# Substitutions in a minibinder against a Solobacterium peptidase domain protein

The target is a peptidase S24/S26A/S26B/S26C domain-containing protein from Solobacterium.

Target sequence: MDKESYLNNPQKIIMVSPELFDSDKSDFIAYASGNGMIRSGISDGDTLIFKNTSKLKDGEIGAFIMKGKETAVKRYFKRNDTVILEFDDGIQPPMIFSEKDVEIVGKLTYIIKKI

Starting binder sequence: MSKIEKLIIEVESKDGPVLAQFIFDGKEVEVNVGEPDISFRQHLEVVKVLNKLIKKRGIKNDALVYPKKLSLN

Backbone model:
Amino acid sequence: MDKESYLNNPQKIIMVSPELFDSDKSDFIAYASGNGMIRSGISDGDTLIFKNTSKLKDGEIGAFIMKGKETAVKRYFKRNDTVILEFDDGIQPPMIFSEKDVEIVGKLTYIIKKI
Amino acid sequence: MSKIEKLIIEVESKDGPVLAQFIFDGKEVEVNVGEPDISFRQHLEVVKVLNKLIKKRGIKNDALVYPKKLSLN
């Protein structure tokens, strides 16, 4: 039985200078949605460049996969086996997880501002 | 271009449907993904494949990038 799967969900492709990231090391780029990190200088629609890494230092902004499927971009802190992911909007309280429930997938290295 | 230069490459999950299709036409690339969307983890894998293919085809002057929207909320 031959059933073709047709994909009809086009994605936007952009060009970014390779000086900003290393695609061979699986660095990646995302668009920011929302204002949960506005006080860190990240606005809705900004382009975010991440270095692919599984380790962060306290106070760094990273990209995360939580509980195997939810994503987040937050400021990272770790205390023993507890991970603290902070919003930077002056309003929302931090999210607190066991280390085993949070996967670090990237470190924010550049913000390209949408004017 | 009238030549047969279009190349369609599909990325599949091990046990699942096609995650993405890349359509190369000269130095241009189109990316389509599964509906309604693919997960962020799948996205990262798709981007790795795309980056390798872009390099193989000699598209070198800038990195062509497929970014995904991530919520800050």

Every structure, gain, loss and neutral effect described here was computed, not measured.

## 1. V47F

V47F, in the binder's helix, was predicted to weaken binding relative to the starting design, which remained the template. V47 had made no consistent contact with the target, and with phenylalanine there the complex could not be modelled reliably. No interface contact explained the loss, though the ring may have been too bulky for its surroundings.

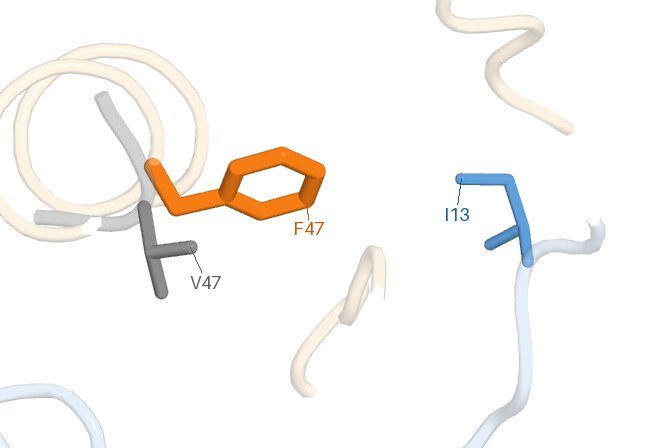
V47F near target I13, with the old side chain in gray, the new one in orange and target residues in blue. Only one of the repeated predictions is pictured each time, with dashes for its possible hydrogen bonds; the text counts only contacts that most of the models share.

## 2. V31E

Predicted affinity fell with V31E, and the substitution was dropped. In the binder's third strand, V31 had paired its backbone with target Q11 while its side chain rested against Q11 and I13. The variant had no dependable binding geometry. A carboxylate probably suited this partly hydrophobic spot poorly, and glutamate also favors strands less than valine does.

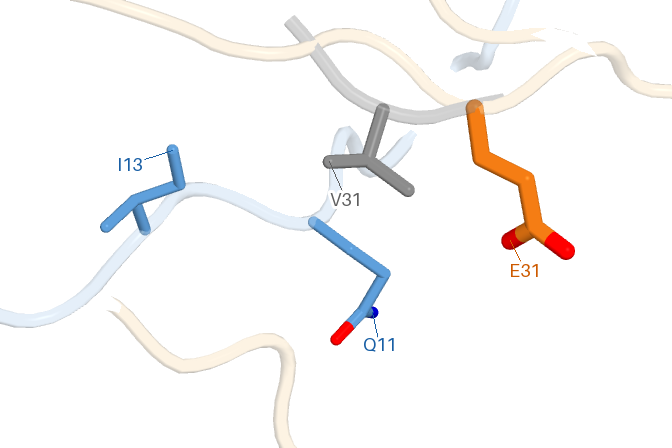
V31E with target Q11 and I13.

## 3. F40Y

F40Y was predicted to be damaging and was not kept. F40 projected from the binder's helix onto target F28, I65 and T71, a largely nonpolar patch. Tyrosine adds only a hydroxyl, yet the binder's placement became uncertain. I would infer that the patch offered that hydroxyl too little room or no hydrogen-bonding partner.

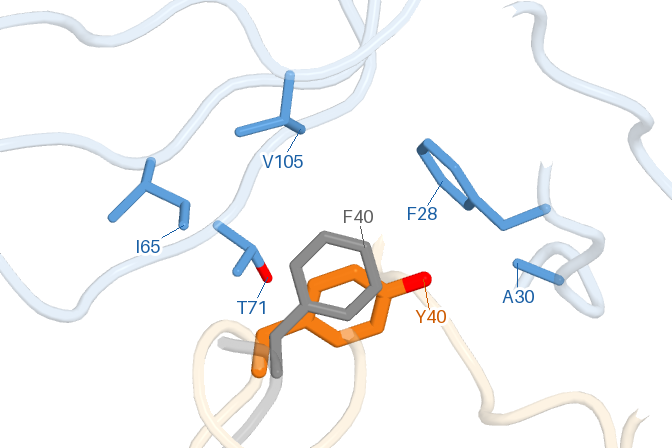
F40Y among target F28, A30, I65, T71 and V105.

## 4. A63S

A63S, in the binder's fourth strand, was predicted to be tolerated, with no clear gain, so the template stayed as it was. Serine, like alanine, paired its backbone with target V16 and touched F21. Main-chain pairing does not use the side chain directly, and either small residue evidently fitted.

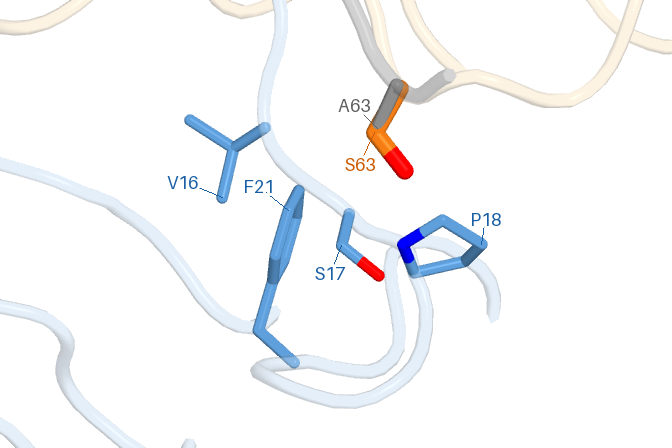
A63S beside target V16, S17, P18 and F21.

## 5. L44R

Predicted affinity rose with L44R, and this variant became the template. L44, in the binder's helix, had leaned against target F28. Arginine kept that contact and added a hydrogen bond to the backbone of target S26. Its aliphatic stem could plausibly stand in for leucine while its tip reached a polar partner. The gain came despite binder N32, K48 and N51 losing contact with target N9, S26 and S23, respectively.

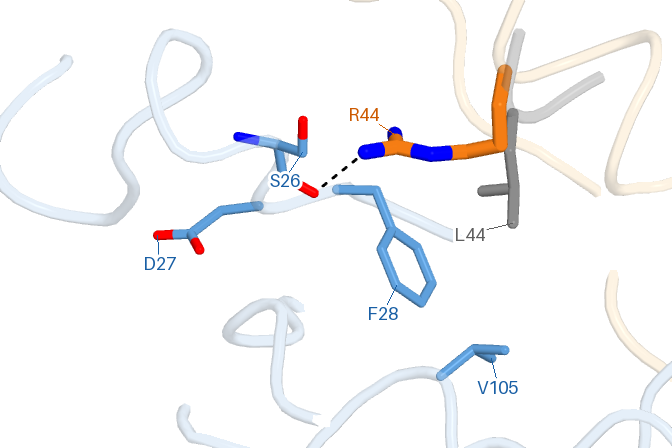
L44R with target S26, D27, F28 and V105.

## 6. V33T

V33T left predicted affinity essentially unchanged and was not adopted. At the end of the binder's third strand, V33 had paired with the backbone of target N9 and lain against N9 and Q11. Threonine, similar in shape, kept the pairing, extended it to N8 and added hydrogen bonds to N9 and Q11, while binder P36 lost its bond to N9. The new bonds may have done little more than replace bonds to water.

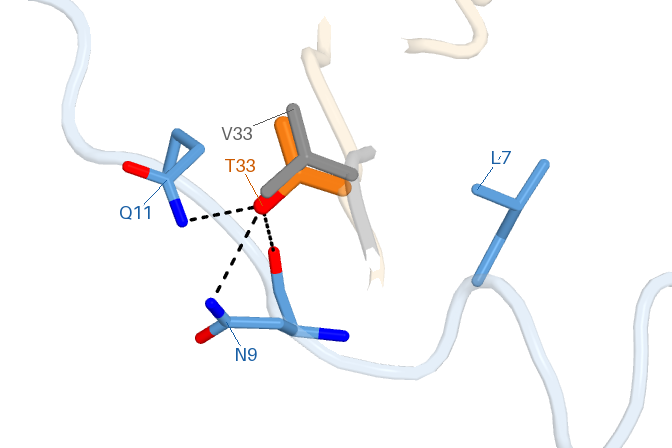
V33T alongside target L7, N9 and Q11.

## 7. D62V

D62V was predicted to strengthen binding greatly and joined L44R in the template. In the binder's fourth strand, D62 had lain against target M15, whereas valine sat against I13. A β-branched hydrophobic residue probably suited both the strand and this nonpolar surface better than aspartate had.

The effect spread beyond the site. Binder I8 and L19 gained contact with target L7, and V31 lost its contact with target I13. Binder V33 stopped resting on target N9 but gained a backbone hydrogen bond to it as G34 lost one. Some of the benefit may therefore have come from the binder settling differently.

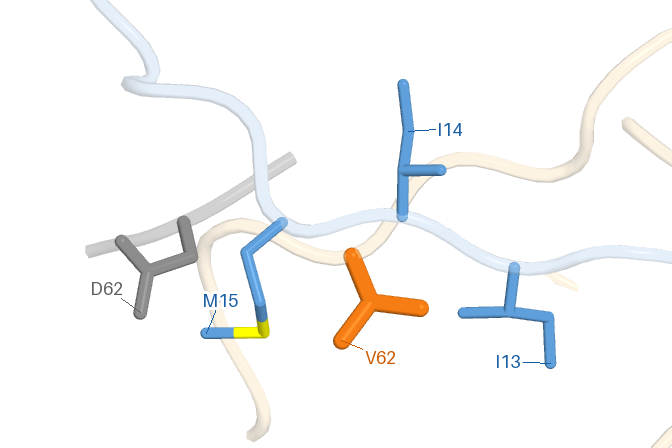
D62V with target I13, I14 and M15, the old binder superimposed on the new pose.

## 8. V29A/E30Y/V31A/L70R

Predicted affinity fell steeply with V29A/E30Y/V31A/L70R, and none of these was retained. In the binder's third strand, V29 had contacted target I13, E30 had only grazed it, and V31 had paired with and rested on Q11. L70, in the binder's tail, had nestled among target A30, F50, T71 and V73, with its backbone bonded to Y31 and S33.

No reliable complex emerged. The alanines removed nonpolar surface and the arginine put a charge at a hydrophobic site. Either could have been costly, but the substitutions were not tested separately.

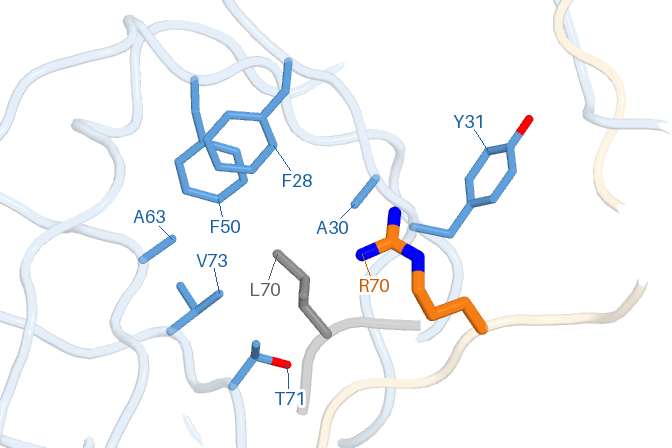
L70R among target F28, A30, Y31, F50, A63, T71 and V73, the variant superimposed on the earlier design's pose.

## 9. L19E

L19E was predicted to be severely damaging and was discarded. From the binder's second strand, L19 had touched K3 and L7 near the target's N-terminus. Glutamate might in principle have paired with K3, but the variant could not be placed with confidence. The leucine's hydrophobic surface probably mattered more, whether for covering target L7 or for the binder's own fold.

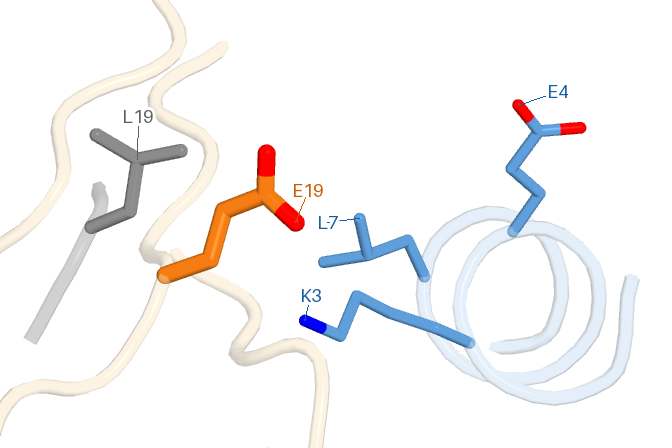
L19E facing target K3, E4 and L7.

## 10. L72F

L72F, in the binder's tail, was predicted to weaken binding, so leucine stayed. L72 had occupied a pocket lined by target A32, S33, G34, G36, M37, I42 and V73, with its backbone bonded to S33 and K74. Phenylalanine touched the same residues but lost the pairing with S33. Binder N73 also lost its bonds to the backbone of target N35 and G36, and V62 its contact with target I13. The larger ring seemed to fit only by displacing the tail's main chain.

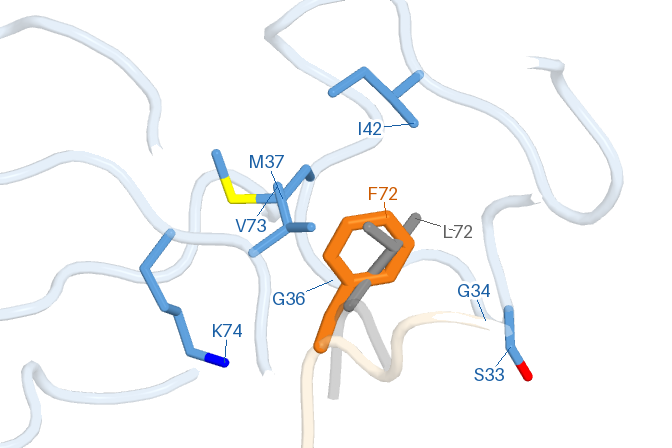
L72F with target S33, G34, G36, M37, I42, V73 and K74.

## 11. R41F/H43Y/K55H/K60W

R41F/H43Y/K55H/K60W was predicted to be advantageous, and the whole set entered the template. In the binder's helix, R41 had touched target I65 and formed a salt bridge with E103. F41 lay across I65, E103 and V105, and binder K14 now supplied a salt bridge to E103. Y43 reached target F28, where H43 had made no lasting contact.

Farther along the helix, H55 exchanged the lysine's salt bridge with target D24 for hydrogen bonds and close contact with S23 and D24. In the following loop, W60 rested on target D24, whereas K60 had only brushed M15. Broader coverage by rings was a plausible source of the gain, but no single substitution could be credited.

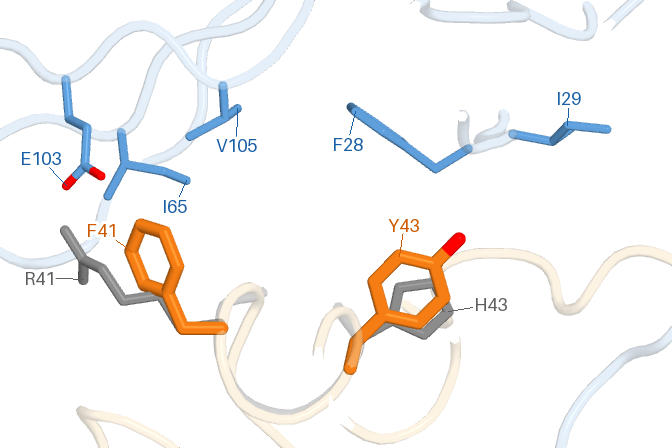
R41F and H43Y with target F28, I29, I65, E103 and V105.

## 12. L50I

Predicted affinity fell sharply with L50I, which was set aside. L50, in the binder's helix, had only skimmed target I13, and isoleucine made no persistent contact. Elsewhere, binder V33 lost a hydrogen bond to target N9, and H55 lost its hold on target S23. The site's own contacts hardly explained so large an effect; β-branching may have disturbed the helix or its fit against the binder's sheet.

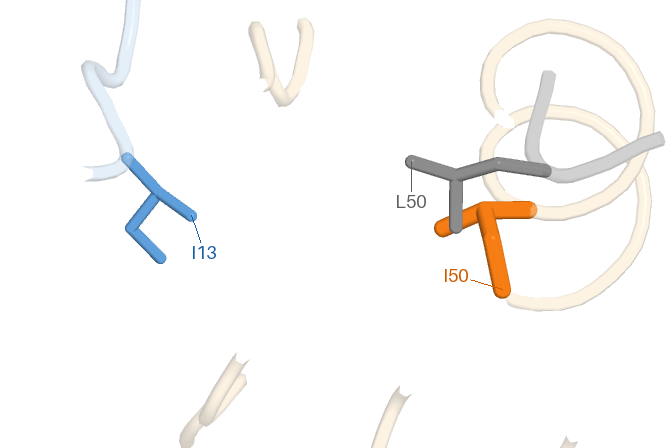
L50I near target I13.

## 13. N32G/I38L/F41Y/Y43L

N32G/I38L/F41Y/Y43L was predicted to weaken binding substantially, and the template was unchanged. Binder N32 had rested on target L7, while glycine made only glancing contacts there and nearby. The loop residue I38 had been marginally in touch with target Q11, and leucine had no stable partner. Y41 kept target I65 and hydrogen-bonded to E103 but lost V105, and L43 gave up target F28 for a faint contact with Q11.

Binder I8 and L19 also came off target L7, and H55 no longer lay against S23. Thinner coverage of several nonpolar patches probably outweighed the new hydrogen bond, though the blame could not be apportioned.

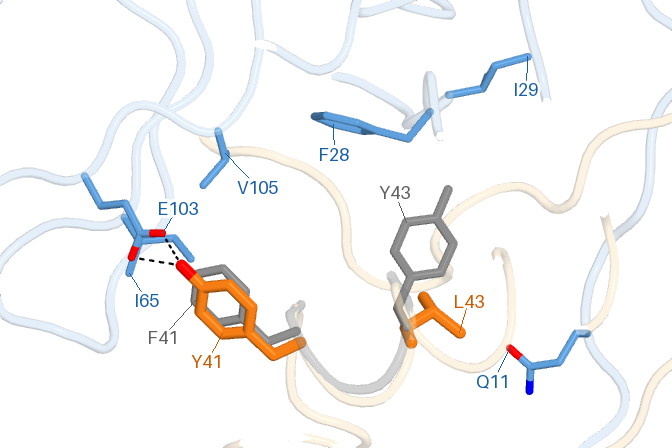
F41Y and Y43L with target Q11, F28, I29, I65, E103 and V105.

## 14. F40S

With F40S, predicted affinity fell a long way, and phenylalanine was retained. In this template, F40 covered target F28, I65 and V105, and serine held none of them. Binder F41 also lost target I65 and E103, and the K14 salt bridge disappeared. New backbone pairing between binder S71 and target T71 did not compensate. Taken with F40Y, this suggested that the site needed both bulk and a nonpolar tip.

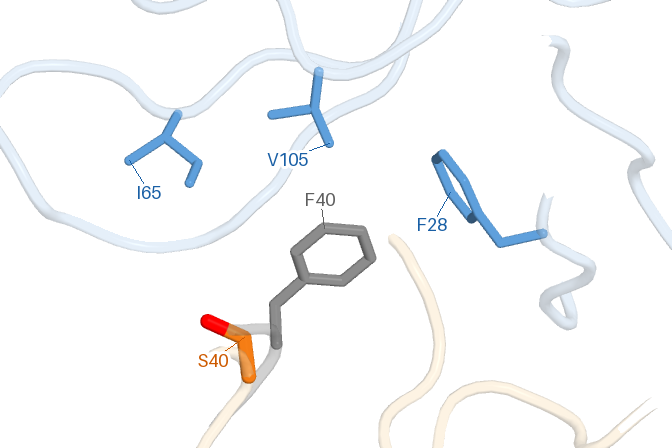
F40S with target F28, I65 and V105.

## 15. E35K/F40M/K48S/L72Y

E35K/F40M/K48S/L72Y was predicted to be highly damaging and was not carried forward. Binder positions 35 and 48 stayed at the fringe, near target N9 and S26 respectively, and M40 touched the same target residues as F40 had.

The conspicuous change was in the tail. Y72 kept target G34, G36 and its backbone bond to K74, but lost A32, S33, M37, I42 and V73, lying instead against N35 and F87. Binder N73 again lost its bonds to target N35 and G36. This agreed with L72F in suggesting a pocket ill suited to aromatic rings, although the other substitutions, particularly F40M, may have contributed.

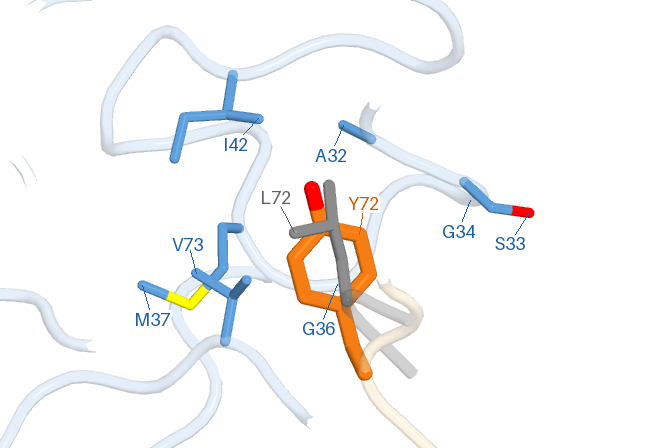
L72Y with target A32, S33, G34, G36, M37, I42 and V73.

## 16. F41E

F41E caused a large fall in predicted affinity and was rejected. Binder F41 had spanned target I65, E103 and V105, and with glutamate no trustworthy arrangement was found. The substitution probably both uncovered nonpolar surface and set a negative charge against E103, a repulsion that neither phenylalanine nor the original arginine would have suffered.

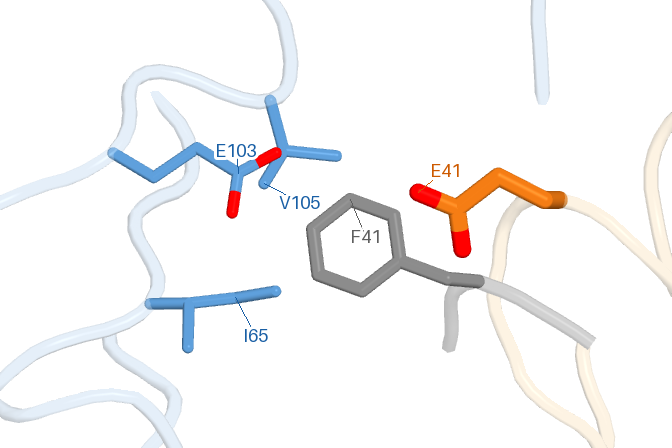
F41E with target I65, E103 and V105.

## What the predictions favor

The best design carried R41F/H43Y/L44R/K55H/K60W/D62V. It had a confidently modelled interface and much higher predicted affinity than the starting design.

Final binder sequence: MSKIEKLIIEVESKDGPVLAQFIFDGKEVEVNVGEPDISFFQYREVVKVLNKLIHKRGIWNVALVYPKKLSLN

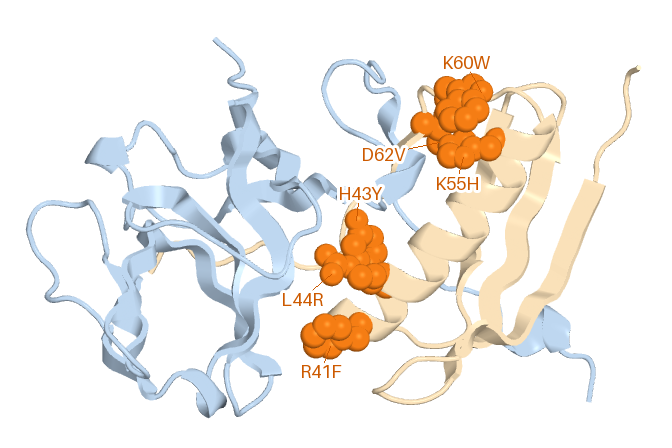
The whole final complex, with the target in pale blue, the binder in pale orange and side chains that differ from the start as orange spheres.

The predictions favor a binder that pairs its backbone with the target's and covers the neighboring nonpolar patches. Along the target's N-terminal stretch, that means strand-forming hydrophobic residues at binder positions 19, 31 and 62, near target L7 and I13. Acidic residues fared worse at each, and valine at 62 gave the largest predicted gain.

On the helix, they favor phenylalanine at 40, over target F28, I65 and V105, and arginine at 44, whose long side chain can reach polar partners (target N52 and the V105 backbone in the final model). F41, Y43, H55 and W60 are supported only as a group. In the tail, they favor leucine in the pocket at 72, with the backbone bonded to target S33, and probably leucine at 70 too.

The changes they disfavor include a small or hydroxyl-tipped residue at 40, an acid at 41 facing target E103, and aromatic rings at 72. Adding polar groups at 33 and 63 brought no predicted benefit, and the losses with V47F and L50I suggest caution even at helix positions that scarcely meet the target.